Designing an antibody against a GIY-YIG domain-containing protein

The target is a GIY-YIG domain-containing protein, possibly just one domain of it. The site spans strands, the side of a helix and neighbouring loops. Every structure and binding outcome here is a computed prediction, and none comes from an experiment.

Target: MEEFVVYILYSEKFNKNYTGFTSNLIERFKSHNRLEAKGYTLKFRPWKVIHLEFFNSKSEAMKREKYLKTGIGREFIKDLIQKL

Starting antibody Fv: VH: EVQLVESGPALVKPTQTLTLTCSFSGFSLSIPSYFVSWIRQPPGKALEWLALIGNLLGRKYITYSSSLKTRLTISKDTSKSQVVLTMTNMDPVDTATYYCARTTLYFGDDFFTIDLWGRGTLVTVSS VL: QPVLTQPPSASGTPGQRVTISCSGSSSNIGRNGVSWYQQVPGTAPKLLIYGNNNRPSGVPDRFSGSKSATSASLAISGLQSEDEADYYCAAWDNSLSPSWVFGGGTKLTVL

Predicted complex (target, then binder):
């Protein structure tokens, strides 16, 4: 039942991106709680969600998140941003 | 570069079904934060939201104005960059300019923004 | 009919500062960002402010927005004749029948 979601955020105002994962994305959105009320993601609000990937396991989601933070992953994110 | 264009009949008779198509370019509904809304404005009156469609957390998400939901159907074709609104049983009070608009969901702040509007199309409902 | 309450009209002279209020509730303005739209007669609305106080590219910095509790305000400083238009506030409403809600609009006259 629990889904893990890797997400990519983009802040047009600050030209920043962020990659993370969560098991609570749907619940947090429905309850209107802030997903990540930490310094970086709070500092560069507002954010658009530009990409989502769903996983049945935490380990697969973490592996994908790590990949997206590599050079090849950063190029993938760069391409997503160009299409906005 | 982002554009939305409404198309459909300018004149509809009472009881007929209205079908409006929103054709857009410069963005895609494959982007999770992007949605399309329909909004109408009767002549000289305030804006009234009708419906919204997009993908919320990977799944098709649709919501309708509660007062009009029995008369409205909205659909999308992401590959054609089109959204279609159907409204049944038209009445002269439904005479309005109908707009489609990009609606952006901002993450972390949990809000929608209607950020880009089409030019609108006037639909007159008259015998 | 409009869920959000705005004054029906406002006025000012060139160079003045004008504010337009928008009153809502805990299910809309109290929980969600407020947007403001300018509508010149005969044209489509244009986004001026989103997320309470953000200006999209191309909107002059003399337009500003703010929010306190369940009320919001649009301020226009250095009023110009081309600012004569209708202004609408809007927000998402998270009540049991969630929907997008608009104010009734404010007609701004530049004297």
């Amino acid at each position: 039942m629990e889904e893990f979601v890797v997400y990519i955020l983009y802040s047009e105002k600050f030209n920043k991106n962020y990659t993370g994962f969560t098991s609570n994305l749907i619940e947090r959105f429905k309850s209107h709680n802030r997903l990540e009320a930490k310094g970086y993601t709070l500092k560069f609000r507002p954010w658009k969600v530009i990409h989502l990937e769903f996983f049945n396991s935490k380990s697969e989601a973490m592996k994908r998140e790590k990949y997206l933070k590599t050079g090849i992953g950063r190029e993938f994110i760069k391409d997503l941003i160009q299409k906005l | 570069e982002v554009q939305l264009v409404e198309s459909g009949p300018a004149l509809v008779k009472p009881t007929q079904t209205l079908t409006l198509t929103c054709s857009f370019s410069g963005f895609s509904l494959s982007i999770p934060s992007y949605f399309v809304s329909w909004i109408r404005q009767p002549p000289g009156k305030a804006l009234e939201w009708l419906a919204l469609i997009g993908n919320l957390l990977g799944r098709k998400y649709i919501t309708y104005s509660s007062s009009l939901k029995t008369r409205l159907t909205i659909s999308k074709d992401t590959s054609k960059s089109q959204v279609v609104l159907t409204m049944t049983n038209m009445d002269p009070v439904d005479t309005a300019t109908y707009y489609c608009a990009r609606t952006t969901l901002y993450f972390g702040d949990d809000f929608f923004t209607i950020d880009l509007w089409g030019r609108g199309t006037l639909v007159t409902v008259s015998s | 009919q409009p869920v959000l309450t705005q004054p029906p009209s406002a006025s000012g002279t060139p160079g003045q500062r004008v504010t337009i209020s928008c009153s809502g509730s805990s299910s809309n303005i109290g929980r969600n960002g407020v947007s403001w739209y300018q509508q010149v007669p005969g044209t489509a609305p244009k986004l001026l402010i989103y997320g309470n106080n953000n200006r999209p590219s191309g909107v002059p910095d003399r337009f500003s927005g703010s929010k306190s509790a369940t009320s919001a305000s649009l301020a226009i400083s250095g009023l110009q004749s081309e600012d004569e238009a209708d202004y609408y506030c809007a927000a998402w409403d998270n009540s049991l029948s969630p929907s997008w809600v608009f104010g009734g609009g404010t007609k701004l006259t530049v004297l």

Numbering runs sequentially along each chain, without a standard antibody scheme. Each variant is built on the running best, initially the starting design, and compared with it.

Problem: Describe how the variant with heavy-chain L56V and F111Y binds compared with the running best.

Solution: It is predicted to bind far more weakly and is dropped. Leu56 in CDR-H2 rests against target Phe29, which a shorter valine may not reach. Phe111 has no steady contact. The variant cannot be placed reliably, so neither mutation can be singled out.

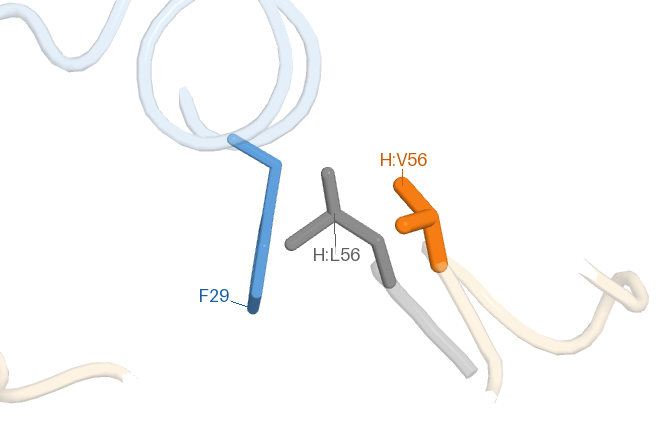
Heavy-chain L56V beside target Phe29, with the old side chain gray, the new one orange and target residues blue. Dashes in these pictures mark polar contacts in a single prediction; the text follows the consensus of the predictions, so the two can differ.

Problem: Determine whether binding rises after heavy-chain L105P and F107L.

Solution: No, predicted binding falls steeply, and no dependable complex emerges. In CDR-H3, Leu105 meets target Phe29, while Phe107 nestles among target Leu9, Leu25, Leu35 and Val49 and forms a backbone hydrogen bond with Trp47. Leucine may fill that space poorly, and proline may distort the loop.

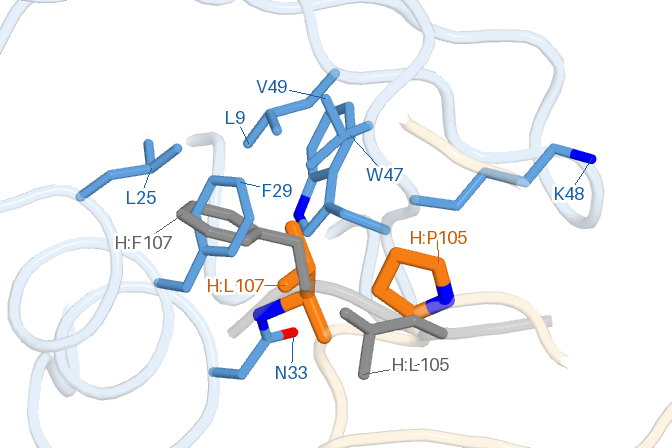
Heavy-chain F107L and L105P near target Leu9, Leu25, Phe29 and Trp47.

Problem: After heavy-chain I31E and G58I, how well does this binder bind?

Solution: Probably far less well, and its modelled position is uncertain. Ile31 in CDR-H1 lies against target Leu84, a nonpolar partner ill suited to glutamate. Gly58 in CDR-H2 grazes target Leu52 and Phe54, where isoleucine may not fit.

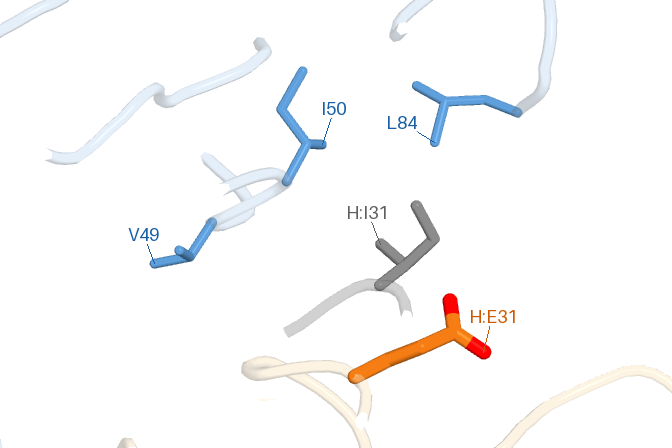
Heavy-chain I31E near target Val49, Ile50 and Leu84.

Problem: Indicate whether heavy-chain P32F and F107Y with light-chain Y50Q raise, lower or preserve binding.

Solution: They lower predicted binding. Pro32 in CDR-H1 covers the target strand from Val49 to Leu52, whereas phenylalanine misses His51. Tyr107 keeps the Trp47 backbone bond but trades target Leu25, Leu35 and Val49 for Glu36, Ala37 and Thr41. Light-chain framework position 50 still meets target Pro46. Salt bridging to target Arg45 passes from heavy-chain Asp109 to Asp110, and light-chain Asn54 loses target Lys13. The cost cannot be assigned to one mutation.

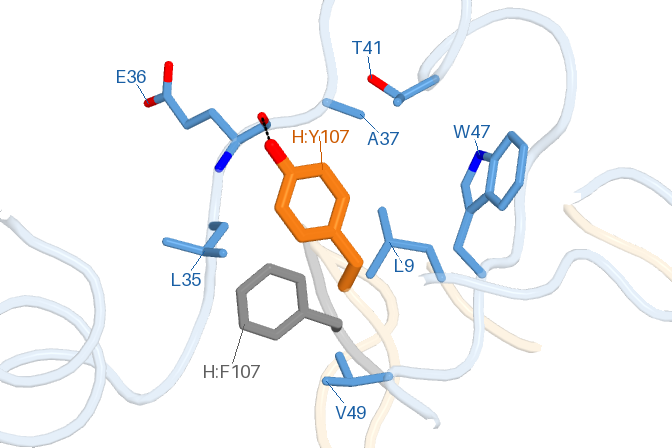
Heavy-chain F107Y among target Leu9, Leu35, Glu36, Ala37 and Thr41.

Problem: What do heavy-chain S33Q and light-chain N32G do to the strength of the complex?

Solution: They are predicted to weaken it greatly, leaving no trustworthy arrangement. Heavy-chain Ser33 hydrogen-bonds to the backbone of target Val49 through its own backbone and its hydroxyl. Glutamine is probably too long to copy this. Light-chain Asn32 only brushes target His32, though its loss may also matter.

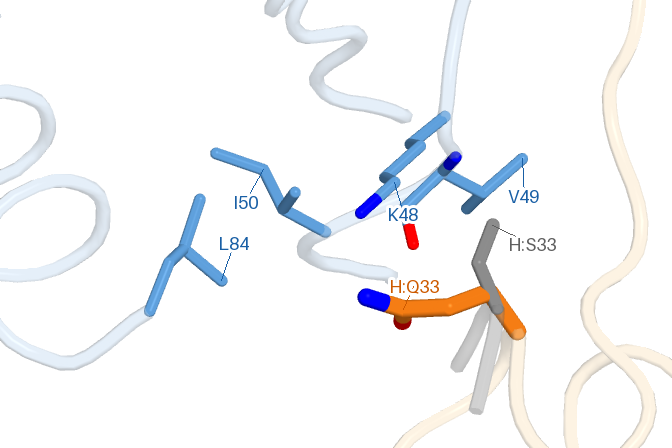
Heavy-chain S33Q beside target Lys48, Val49 and Ile50.

Problem: Describe how the variant with heavy-chain D109F and D110A and light-chain N94F binds compared with the running best.

Solution: It is predicted to bind more weakly. Asp109 in CDR-H3 forms salt bridges with target Arg34 and Arg45, which phenylalanine cannot replace. Position 110 stays marginal, and light-chain position 94 loses target His32. New contacts, heavy-chain Gly108 with target Asn33 and heavy-chain Phe111 with target Phe29, apparently do not compensate.

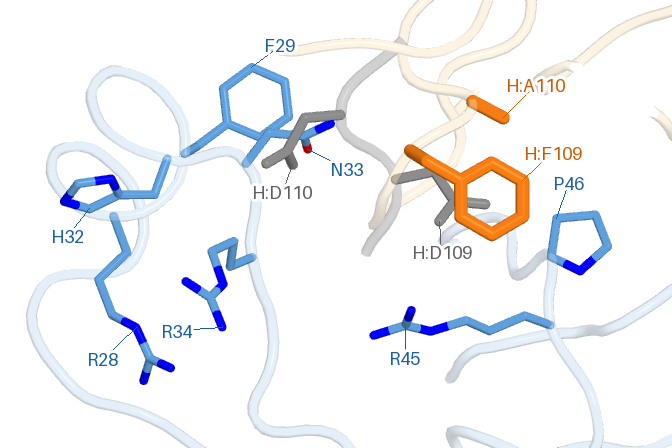
Heavy-chain D109F and D110A near target Arg34, Arg45 and Pro46.

Problem: Determine whether binding rises after heavy-chain G26L and D110H.

Solution: No, predicted binding stays about flat, and the running best is unchanged. Gly26 skims target Leu84, and Asp110 skims target His32 and Arg34. Neither replacement finds a steady partner, so little seems lost or gained.

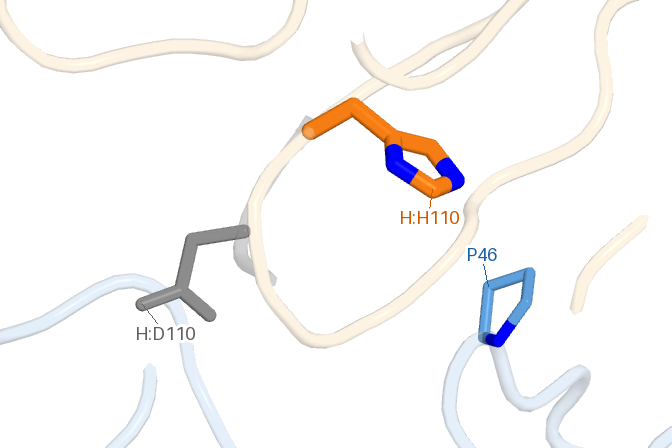
Heavy-chain D110H near target Pro46, with the old binder laid onto the new pose.

Problem: After heavy-chain F107Y and G108P with light-chain N94D, how well does this binder bind?

Solution: Probably better than before, and it becomes the running best. Tyr107 keeps target Leu35 and the Trp47 backbone bond, despite fewer nonpolar contacts. Pro108 settles against target Ala37 and Arg45, where glycine made only glancing contact, and may stiffen CDR-H3 usefully. Light-chain Asp94 lets go of target His32. F107Y also appeared in a weaker variant, so the credit belongs to this combination.

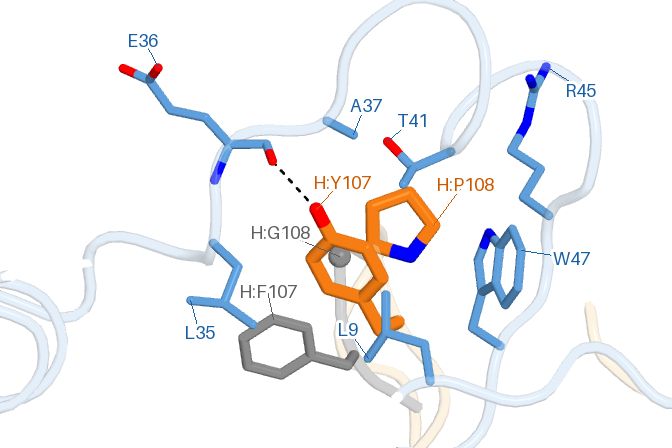
Heavy-chain F107Y and G108P near target Leu35, Ala37, Arg45 and Trp47.

Problem: Indicate whether heavy-chain S33V and Y107W raise, lower or preserve binding.

Solution: They lower predicted binding sharply, with no reliable placement. Valine lacks the hydroxyl that Ser33 offers the backbone of target Val49. Tryptophan may be too bulky beside target Leu35, disturbing the backbone bond to Trp47.

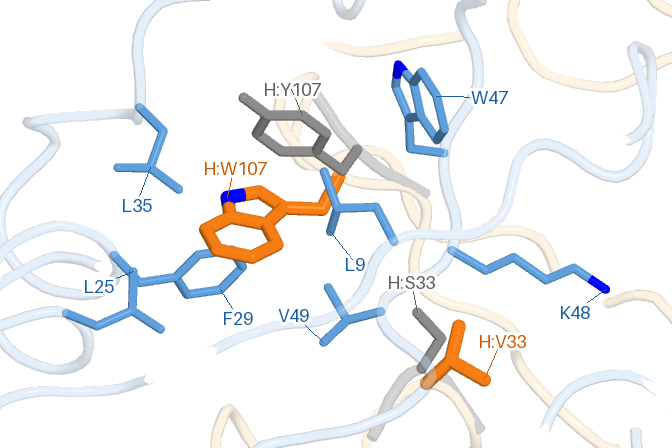
Heavy-chain Y107W and S33V near target Leu35, Trp47 and Val49.

Problem: What do heavy-chain G26V, P32F and Y107F do to the strength of the complex?

Solution: In the prediction they weaken it severely, and the binding geometry is unresolved. Gly26 is peripheral, and phenylalanine at 107 served in the starting design. Suspicion falls on losing Pro32's compact fit against the target strand, since P32F has now appeared in two weaker variants, though never alone.

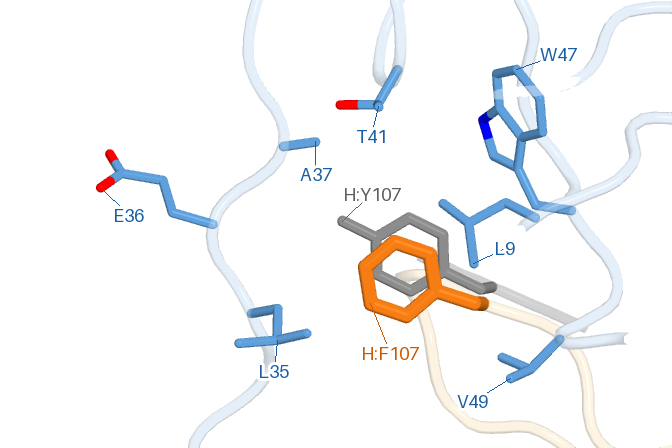
Heavy-chain Y107F among target Leu9, Leu35, Trp47 and Val49.

Problem: Describe how the variant with heavy-chain R102K and light-chain W100Y binds compared with the running best.

Solution: It is predicted to bind more tightly, and both mutations are carried forward. Heavy-chain position 102 remains a positive charge near target Lys48, and light-chain position 100 in CDR-L3 has no steady contact either way. These contacts do not explain the gain. Heavy-chain Tyr106 acquires a hydrogen bond to target Glu12, suggesting an indirect adjustment of CDR-H3.

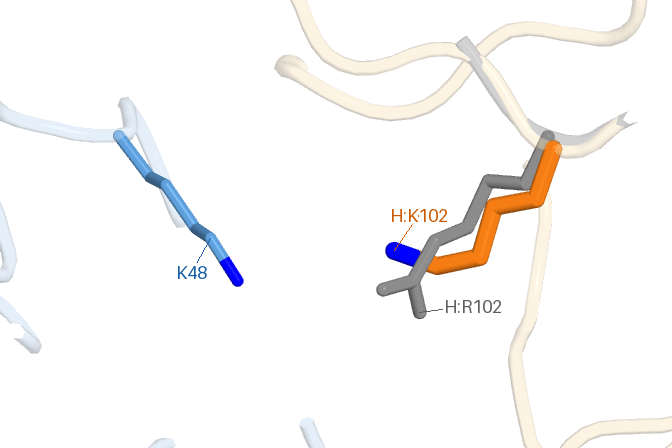
Heavy-chain R102K beside target Lys48.

Problem: Determine whether binding rises after heavy-chain R59L and light-chain N54R.

Solution: No, it is computed to fall a long way. Light-chain Asn54 in CDR-L2 hydrogen-bonds to target Lys13. Arginine reaches target Pro46 but brings positive charge close to Lys13 and Arg45, which probably repel it. Heavy-chain Tyr106 also loses its bond to target Glu12. Heavy-chain position 59 has no steady partner in either model.

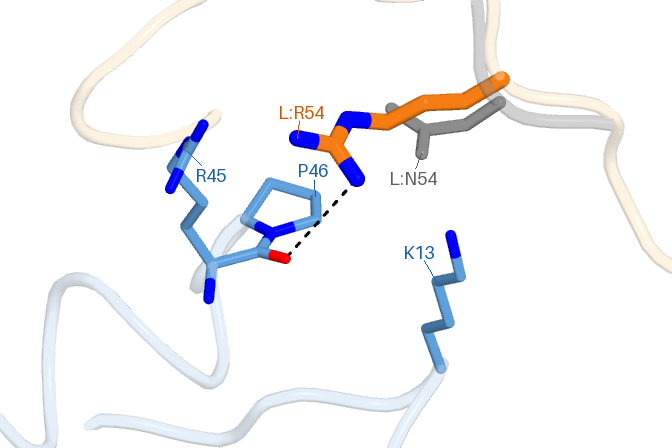
Light-chain N54R near target Lys13, Arg45 and Pro46.

Problem: After heavy-chain L105V and D110T, how well does this binder bind?

Solution: Probably better, making this the new running best. Position 105 only grazes target Trp47 and Lys48, before and after. Asp110, by now salt-bridged to target Arg34, gives way to a threonine that touches target Phe29 and hydrogen-bonds to the backbone of Asn33. Its methyl and hydroxyl plausibly suit this mixed surface, though the mutations are not separated. Heavy-chain Tyr107 also gains target Phe29 and Val49 while leaving Leu9, and heavy-chain Leu56 leaves Phe29.

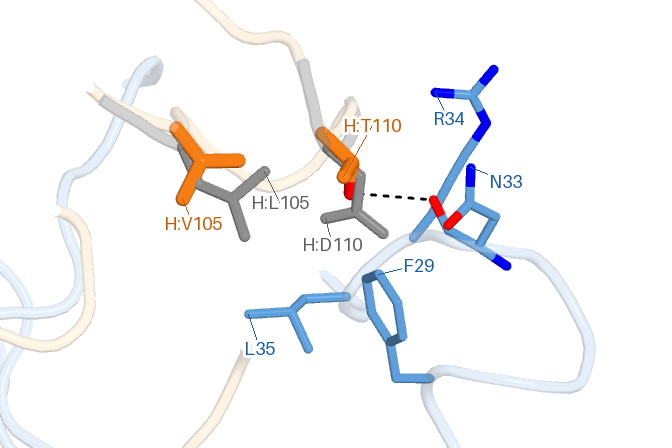
Heavy-chain D110T and L105V near target Phe29, Asn33, Arg34 and Leu35.

Problem: Indicate whether heavy-chain G58N and Y107R raise, lower or preserve binding.

Solution: They lower expected binding drastically, and the complex cannot be modelled with confidence. Tyr107 lies among target Phe29, Leu35 and Val49, a greasy setting for a charged arginine. Replacing Gly58 may also strain CDR-H2 near target Leu52 and Phe54.

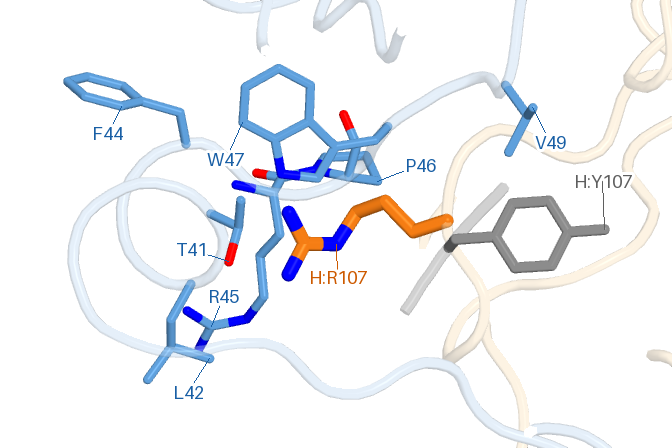
Heavy-chain Y107R near target Arg45, Trp47 and Val49, with the variant laid onto the earlier design's pose.

Problem: What do heavy-chain P108L and T110N do to the strength of the complex?

Solution: They are predicted to weaken it greatly. Leu108 touches target Leu9 and Leu35 but gives up proline's backbone bond with Leu35 and its contacts with Ala37 and Arg45. Asn110 holds neither target Phe29 nor Asn33. Heavy-chain Asp109 gains a salt bridge with target Arg45, but heavy-chain Tyr106 loses its bond to target Glu12. The loop seems to lose its fitted shape.

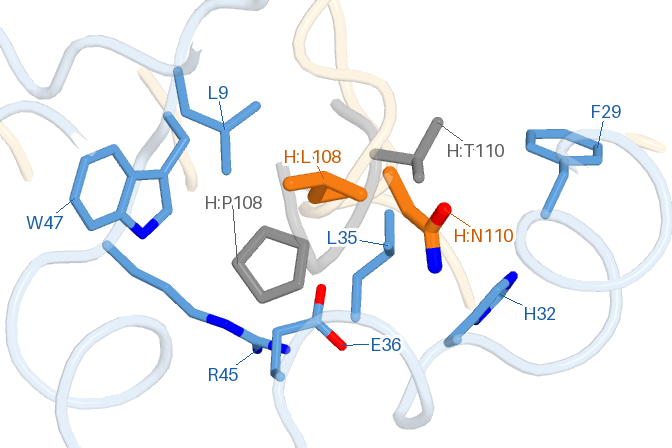
Heavy-chain P108L and T110N near target Leu9, Phe29, Leu35 and Arg45.

Problem: Describe how the variant with heavy-chain Y34G and light-chain Y50L and N54T binds compared with the running best.

Solution: Its predicted binding is far weaker. Glycine removes heavy-chain Tyr34's hydrogen bond to target Lys48 and its contact with Leu84. Nearby, heavy-chain Ile31 loses target Leu84 and heavy-chain Ser33 loses its backbone pairing with target Val49. Light-chain Thr54 preserves the bond to target Lys13, and light-chain position 50 stays marginal, so a loosened CDR-H1 is the likeliest cause.

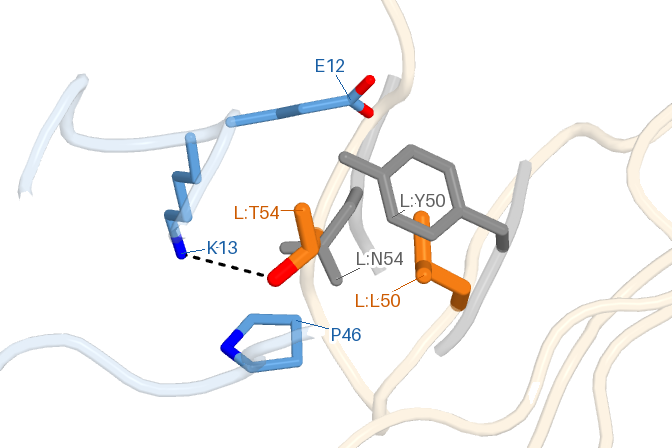
Light-chain N54T and Y50L near target Glu12, Lys13 and Pro46.

Problem: Determine whether binding rises after heavy-chain Y106V, T110S and F111S.

Solution: No, predicted binding drops markedly. Val106 touches target Pro46 and Trp47 but lacks tyrosine's reach to Glu12 and Lys48. Ser110 keeps the bond to target Asn33 but loses Phe29, consistent with its missing methyl. Ser111 gives up target Pro46. All three smaller side chains may contribute.

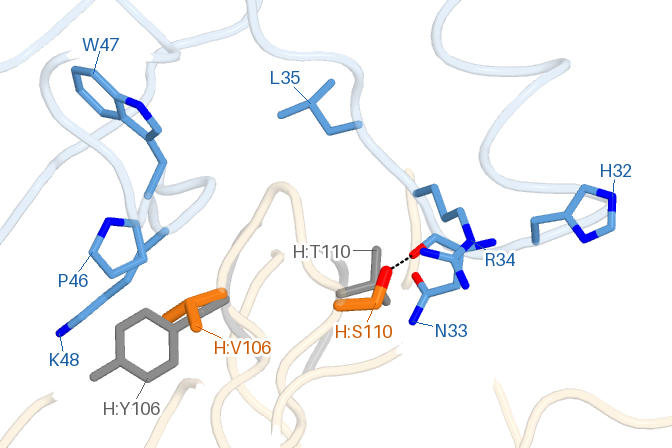
Heavy-chain Y106V and T110S near target Asn33, Pro46, Trp47 and Lys48.

Problem: After heavy-chain S33N and T104R, how well does this binder bind?

Solution: Probably much less well, with no credible placement on the target. Asparagine may crowd the spot where Ser33 bonds to target Val49. Thr104 rests against target Lys48, where arginine would add bulk and a like charge.

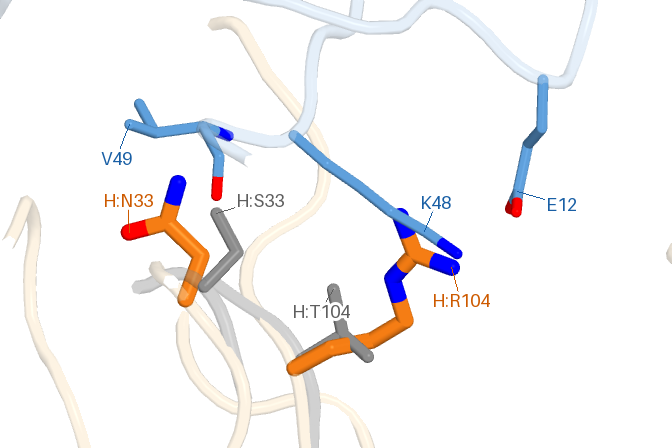
Heavy-chain S33N and T104R near target Glu12, Lys48 and Val49, with the variant laid onto the earlier design's pose.

The best design overall carries heavy-chain R102K, L105V, F107Y, G108P and D110T, plus light-chain N94D and W100Y. It is predicted to bind far better than the start, with a confidently modelled interface.

Final design: VH: EVQLVESGPALVKPTQTLTLTCSFSGFSLSIPSYFVSWIRQPPGKALEWLALIGNLLGRKYITYSSSLKTRLTISKDTSKSQVVLTMTNMDPVDTATYYCAKTTVYYPDTFFTIDLWGRGTLVTVSS VL: QPVLTQPPSASGTPGQRVTISCSGSSSNIGRNGVSWYQQVPGTAPKLLIYGNNNRPSGVPDRFSGSKSATSASLAISGLQSEDEADYYCAAWDDSLSPSYVFGGGTKLTVL

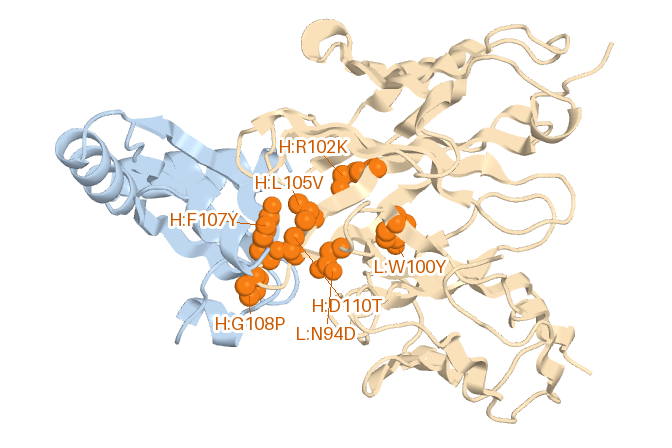
The whole final complex, with the target pale blue, the binder pale orange and side chains that differ from the start as orange spheres.

The predictions favor a binder that grips the target strand from Trp47 to Leu52 with two heavy-chain loops. In CDR-H1, they favor nonpolar Ile31 against target Leu84, compact Pro32, small hydroxyl-bearing Ser33 against target Val49, and Tyr34 reaching target Lys48. In CDR-H3, they favor Tyr106 toward target Glu12, tyrosine at 107 by target Phe29, Leu35 and Val49, and Pro108 against the neighbouring target loop. Acidic Asp109 pairs with target Arg34, and Thr110 serves both target Phe29 and Asn33. Heavy-chain Leu57 adds nonpolar cover on the target helix, while light-chain position 54 suits a small, neutral hydrogen-bonding partner for target Lys13.

They disfavor added positive charge near target Lys13, Arg45 and Lys48, charge on the nonpolar patches, larger residues at heavy-chain 32, 33 and 58, and stripping the rings from heavy-chain 34 and 106. Because every variant combines mutations, each single-position preference remains an inference.